# Shaping a minibinder against an acyl carrier protein

The target is an acyl carrier protein from the Bacteroidota/Chlorobiota group, or possibly one domain of it: MEKELFEQLEDILELDPGTVTLTDTFRDYDNWDSMANLSVIAMLDDSFGVHIASQDFKNLITVGDLAEEVKKRMA

The starting binder has 90 residues: SNGFMTEEELLDELMEEKARNHRKAFEIIMSRPNIAKETRRELLKELIESLKGMIRFLERLEREGKFSEKLAEIKEDFKRILREAKKEYQ

Folding the sequences together gives this model.
Amino acid sequence: MEKELFEQLEDILELDPGTVTLTDTFRDYDNWDSMANLSVIAMLDDSFGVHIASQDFKNLITVGDLAEEVKKRMA
Amino acid sequence: SNGFMTEEELLDELMEEKARNHRKAFEIIMSRPNIAKETRRELLKELIESLKGMIRFLERLEREGKFSEKLAEIKEDFKRILREAKKEYQ
């Protein structure tokens, strides 16, 4: 799950493979733009069957926070 | 021309980048095959509202006399994406 999540984030944000770590603040990535939240929410639904509303997404800060939220909702 | 950018050129580049980012988001939303219908609809709605905001911002610059030929092209790009997104939203 985490490996696939990292690969999907790297693809959306056009980061080199292996760039993403759990401690990263994902809004600090150079390629994070005002629309990136929509792209990530779409990917989570498509790839993991997980729906995170935009309001709840605002509470997530690190990649680790995102990974834990996805795990929680998949369970 | 020389590699240094005026404030107008910086604004042009920023707005061009925003238009590319809106296009990228639209394409990701529409190309993913397994997104729930309701999720796609909500994401399109948010994209549409953001596009409307960008267009209103550029229209305000136009009224204030802060408008370039480049910004006119960018406004048309936003309008094109908006028309496409509205078509899919319906």
């Amino acid at each position: 799950m985490e490996k696939e999540l990292f690969e999907q984030l790297e693809d959306i944000l056009e980061l080199d493979p292996g760039t993403v770590t759990l401690t990263d603040t994902f809004r600090d990535y150079d390629n994070w733009d005002s629309m990136a939240n929509l792209s990530v929410i779409a990917m989570l639904d498509d790839s993991f069957g997980v729906h995170i509303a935009s309001q709840d997404f605002k509470n997530l800060i690190t990649v680790g926070d995102l990974a834990e939220e996805v795990k929680k909702r998949m369970a | 021309s020389n590699g240094f950018m005026t404030e107008e050129e910086l604004l042009d580049e920023l707005m061009e980048e925003k238009a590319r980012n809106h296009r990228k988001a639209f394409e990701i939303i529409m190309s993913r095959p397994n997104i729930a219908k309701e999720t796609r609809r909500e994401l399109l709605k948010e994209l549409i509202e953001s596009l409307k905001g960008m267009i209103r911002f550029l229209e305000r610059l136009e009224r204030e006399g802060k408008f370039s030929e480049k910004l006119a092209e960018i406004k048309e790009d936003f309008k094109r994406i908006l028309r496409e997104a509205k078509k899919e939203y319906q």

The site combines the target's nonpolar I12, M35, L38, I41 and A42 with its acidic D11, E14, D33, D45 and D46. The binder meets it with two helices and their connecting loop. Every structure and binding effect here is computed, not measured. Each step makes replacements in the binder, working from the best design so far.

## Across the binding face

In the binder's first helix, H22 rests against the target's M35. Would H22N be a predicted gain or loss for binding? A loss. Asparagine still reaches M35, but the binder's S50 no longer does, and its R32 loses the target's M43 and S47. The smaller amide may support the methionine less well than a ring.

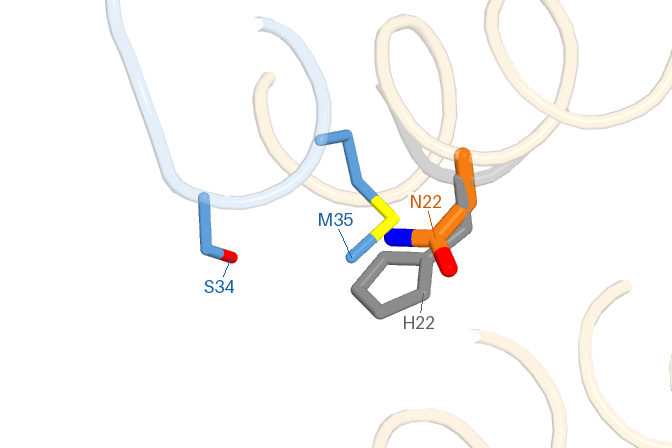
H22N beside target S34 and M35, with the old side chain gray, the new one orange and target residues blue. Only one of the repeated predictions is pictured each time, with dashes for its possible hydrogen bonds; some don't hold up in repeat predictions, and the text doesn't count them.

The binder's loop residue N34 hydrogen-bonds to target D46, I35 touches target A42, D45 and D46, and second-helix L43 covers target L38, I41 and A42. Do N34Y, I35W and L43V together give a firmer predicted hold? No, a far weaker one. No reliable complex emerges. Two large rings may crowd the loop while valine shortens the helix's reach, but their effects cannot be separated.

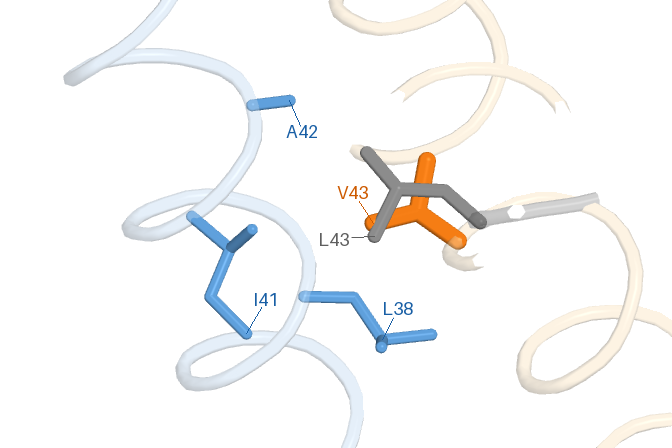
L43V near target L38, I41 and A42.

The binder's A25 grazes target M35 and S39, and its S50 lies against M35. How would you class A25R with S50H: predicted to enhance affinity, reduce it or leave it alone? They reduce it sharply. The model cannot place the binder with confidence, perhaps because one or both larger polar side chains fit poorly around the methionine.

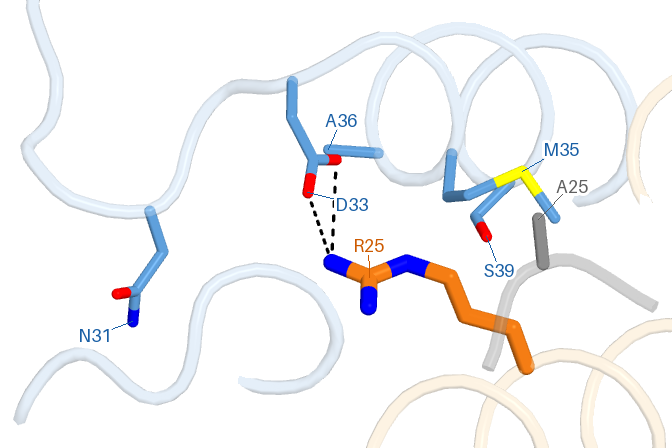
A25R among target D33, M35, A36 and S39.

True or false: L43H, replacing the binder leucine over target L38, I41 and A42, would outperform the best design so far in predicted binding? False, it falls far short. The binding mode becomes uncertain. In these surroundings, a polar ring may be a poor substitute for leucine's nonpolar packing.

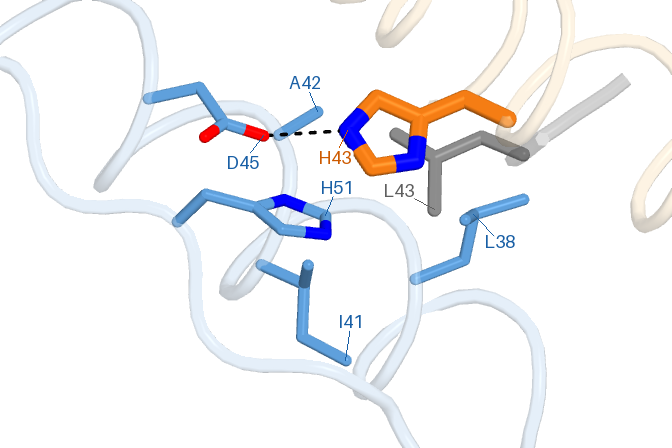
L43H facing target L38, I41 and A42.

True or false: with A25L, at the alanine that only brushes target M35 and S39, predicted binding weakens? False, it improves, and L25 is carried forward. Leucine packs against target L38 and S39, probably filling space that alanine leaves empty. The binder's K18 and R20 gain salt bridges to target D33 and E14, and its N21 bonds to the backbone of target N31, while its K24 gives up E14.

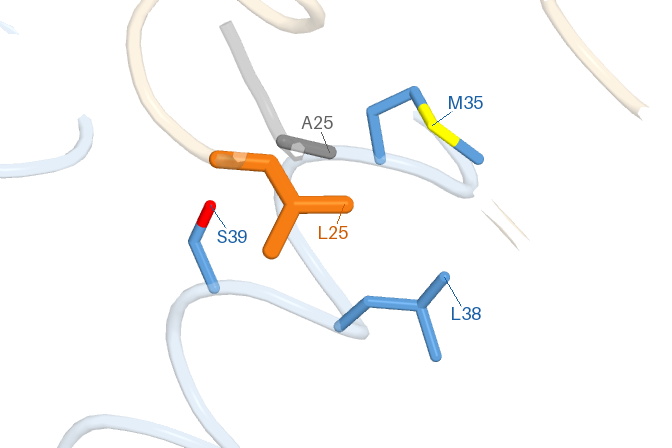
A25L beside target M35, L38 and S39.

## The loop and the first helix

The binder's A36 hydrogen-bonds through its backbone to target D45. Would A36R bring a predicted gain or loss? Neither, so alanine stays. Arginine keeps that bond and adds packing and a salt bridge with D45, while the binder's N34 loses a bond to the backbone of target D46. An exposed charge pair may earn little in competition with water.

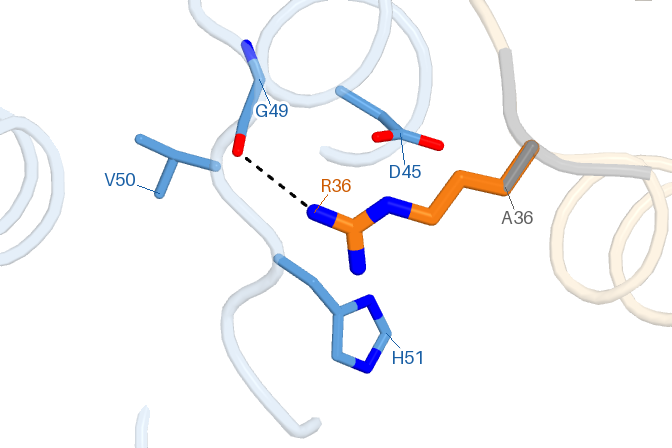
A36R near target D45, G49 and H51.

The binder's N21 now hydrogen-bonds to target N31 and D33. Do you expect N21Q to hold the target more firmly in the model? It holds much less firmly. Glutamine loses those bonds and lies against target M35 instead. Its extra methylene probably carries the amide past the spot where its partners can meet it.

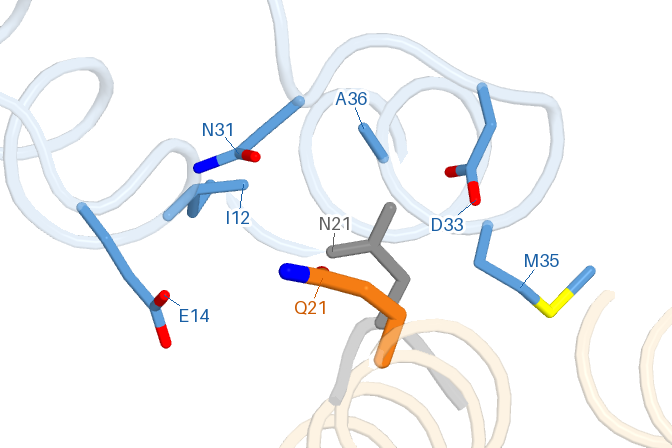
N21Q among target N31, D33 and M35.

The binder's R20 pairs with target E14, while its K24 pairs with target D11 and touches I12. Is the predicted effect of R20E with K24Y enhancing, reducing or neutral? Strongly reducing. No dependable pose remains. Removing two positive charges and adding a negative one beside this acidic edge is a likely cause.

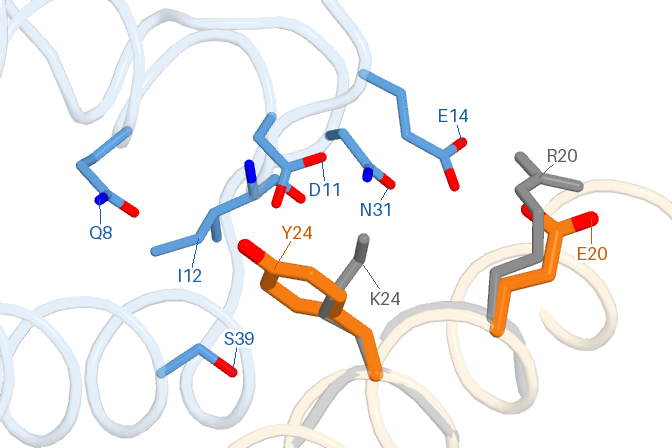
R20E and K24Y, laid onto the earlier design's pose, near target D11, I12 and E14.

The binder's E17 skims target D30 and N31, and its S31 makes no lasting contact. True or false: E17M with S31T would beat the best design so far in predicted binding? True, and both are kept. Methionine packs on target N31 and D33, while threonine still has no steady partner. Exchanging a negative charge for a flexible nonpolar chain plausibly suits this acidic loop, though neither replacement is tested alone.

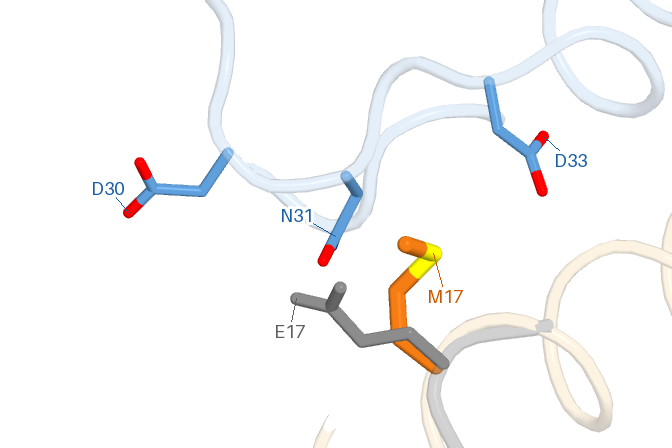
E17M beside target D30, N31 and D33.

## The second helix and its neighbours

The binder's T39 hydrogen-bonds to target H51. True or false: T39V leaves predicted binding worse? False, it is about as good, and threonine stays. The similarly shaped valine only grazes target D45 and H51, while the binder's N34 regains its bond to the backbone of target D46. The hydroxyl appears dispensable.

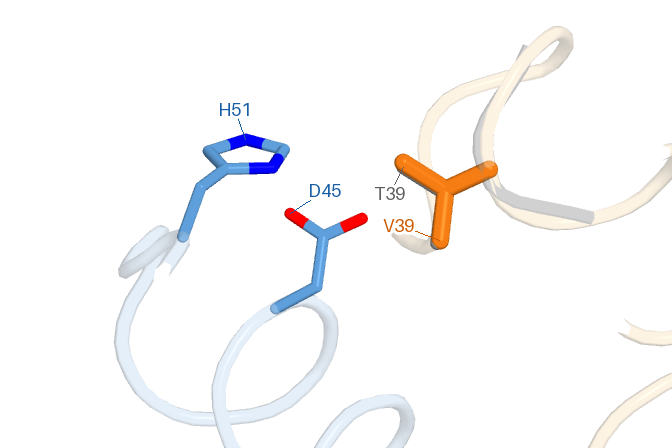
T39V near target D45 and H51.

The binder's L43 now touches target L38 and A42, and its S50 still meets target M35. Would L43H with S50H be a predicted gain or loss? A large loss. The complex has no trustworthy arrangement. Each replacement has already appeared in a poor variant, and either histidine could be disturbing these nonpolar contacts.

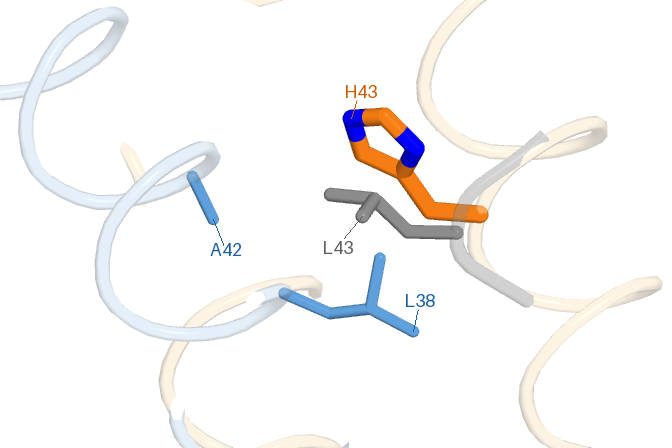
L43H, laid onto the earlier design's pose, beside target L38 and A42.

The binder's I28 sits against target I12 and S39, and its I35 against target D46. Might I28T with I35A tighten the predicted hold? No, it loosens greatly. The model finds no convincing placement. Shrinking both isoleucines probably removes too much packing surface, though either could be mainly responsible.

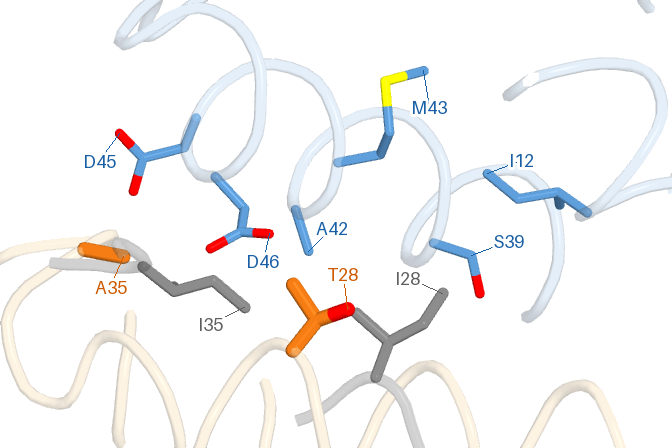
I28T and I35A near target I12, S39, A42 and D46.

The binder's G3 has no stable target contact, T39 bonds to target H51, and E46 lies against target L38. Where would you place G3P, T39V and E46I together: enhancing, reducing or neutral for predicted affinity? Neutral, and none is kept. Proline finds no partner, valine brushes target D45 and H51, and isoleucine maintains the L38 contact. That contact seems not to require glutamate's charge.

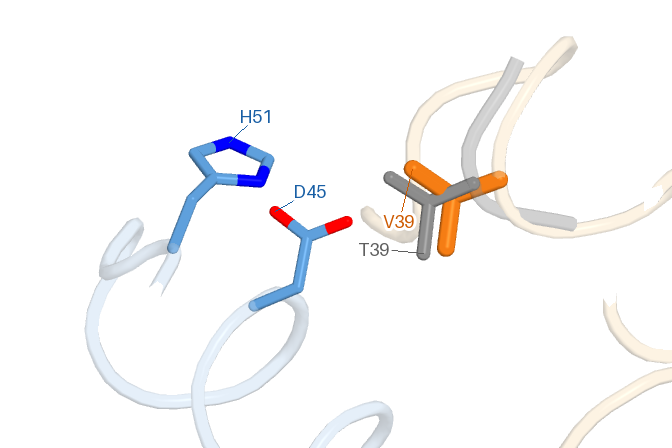
T39V alongside target D45 and H51.

The binder's A36 still offers its backbone to target D45. True or false: A36R, with M17 and T31 now present, would outperform the best design so far in the model? False, the two roughly tie, and alanine remains. Arginine forms the D45 salt bridge and leans on target H51, but these added contacts apparently count for little.

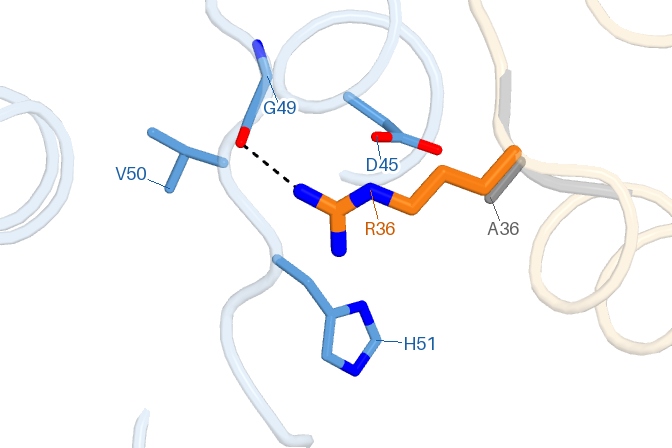
A36R beside target D45 and H51.

The next step combines A36R, T39V and L43H, at the binder residues touching target D45, H51 and the L38/A42 patch, respectively. True or false: predicted binding suffers? False, it improves, and all three are carried forward.

R36 pairs with target D45 and bonds to the backbone of target G49, while V39 packs on target H51. H43 covers target L38, I41 and A42 and hydrogen-bonds to the L38 backbone. A36R and T39V are each neutral alone, and the earlier L43H variants fare badly, so the benefit seems to depend on the combination. Perhaps the neighbours seat the helix where histidine can satisfy its polar ring.

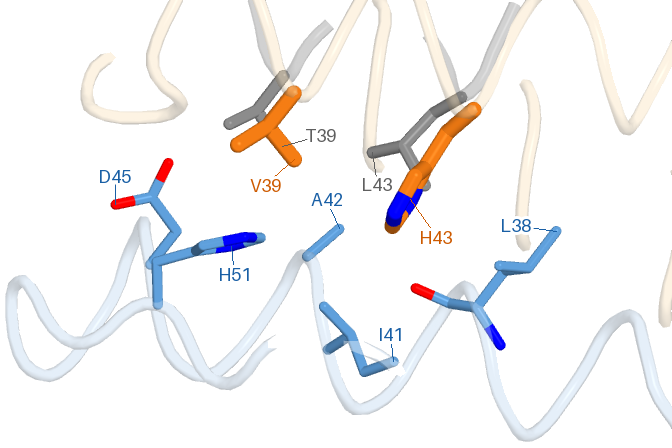
L43H and T39V facing target L38, I41, A42 and H51.

## Around the loop and along both helices

The binder's I35 rests on target D46, while L71 in its third helix has no steady target contact. Are I35V and L71Q a predicted gain or loss? Neither, and both are set aside. Valine only skims target A42, D45 and D46, and glutamine gains no partner. The binder's I28 and V39 pick up target A42, perhaps offsetting the loss of its R32 salt bridge to D46 and its R36 bond to G49.

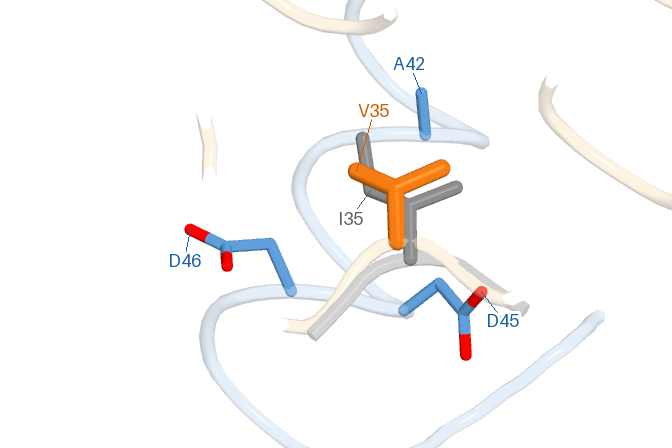
I35V near target A42, D45 and D46.

The binder's R20 pairs with target E14, V39 touches target H51, and E46 touches target L38. Would R20Y, V39I and E46D secure the target more firmly in the model? No, far less firmly. The pose is unresolved. A forfeited salt bridge, extra bulk beside H51 or a shorter reach toward L38 could each contribute.

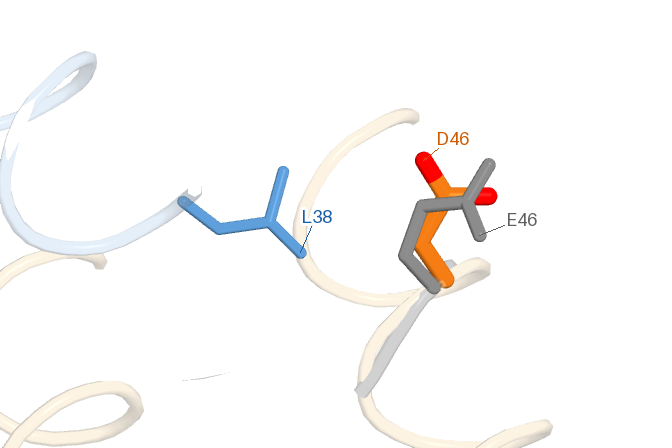
E46D, laid onto the earlier design's pose, near target L38.

The binder's N21 bonds to target N31 and D33, while its N34 and I35 both contact target D46. Do N21R, N34Q and I35L enhance, reduce or preserve predicted affinity? They reduce it heavily. No well-defined complex is found. As with N21Q, a longer side chain may disrupt the bonds at position 21, although the loop replacements could also be responsible.

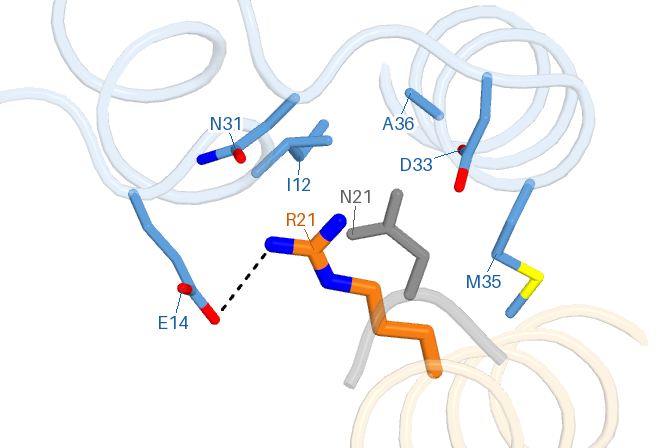
N21R among target E14, N31, D33 and M35.

The binder's L25 packs on target L38 and S39, R36 engages target D45 and G49, and V39 meets target H51. True or false: L25F, R36E and V39I together would surpass the best design so far in predicted binding? False, they trail it badly. Phenylalanine keeps leucine's partners, but glutamate has no lasting contact and isoleucine merely grazes D45. The binder's H43 also loses target L38 and I41. Repulsion between E36 and target D45 is a plausible contributor, though it is not isolated.

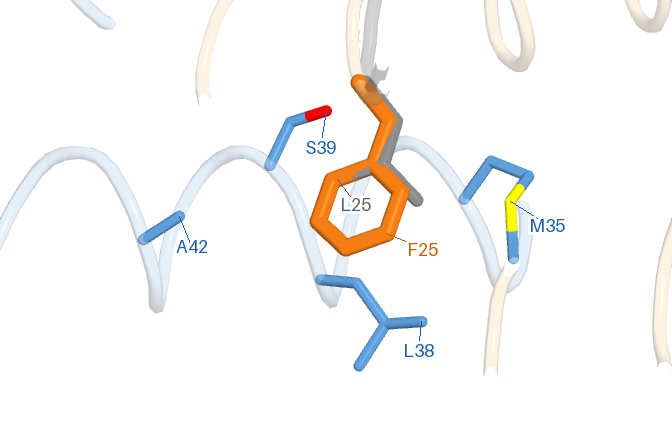
L25F beside target M35, L38, S39 and A42.

## What this target wants from a binder

The best design overall carries E17M, A25L, S31T, A36R, T39V and L43H, and is predicted to bind far better than the start, with a confidently modelled interface: SNGFMTEEELLDELMEMKARNHRKLFEIIMTRPNIRKEVRREHLKELIESLKGMIRFLERLEREGKFSEKLAEIKEDFKRILREAKKEYQ

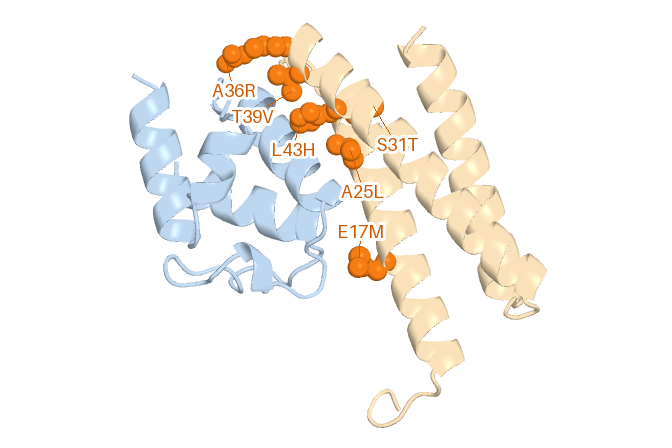
The final complex, with the target pale blue, the binder pale orange and side chains that differ from the start as orange spheres.

The predictions favor nonpolar packing in the middle of the site, with binder L25 against target L38 and S39, the clearest single improvement, and binder I28 against target I12 and S39. They prefer histidine to asparagine at binder position 22, over target M35, and the short amide of binder N21 for bonding to target N31 and D33.

Around the acidic rim, the favored design places binder K18, R20, K24, R32 and R36 opposite target D33, E14, D11, D46 and D45, respectively. Uncharged binder M17, gained together with T31, lies against target N31, while binder N34 and I35 hold the loop against target D46. Binder H43 is favored over the target's L38 patch only in the company of R36 and V39.

The predictions argue against lengthening binder N21 or introducing H43 alone. With less certainty, since these changes come in groups, they also discourage acids at binder positions 20 and 36, large rings at 34 and 35, histidine at 50, isoleucine at 39, and shrinking I28 and I35 together.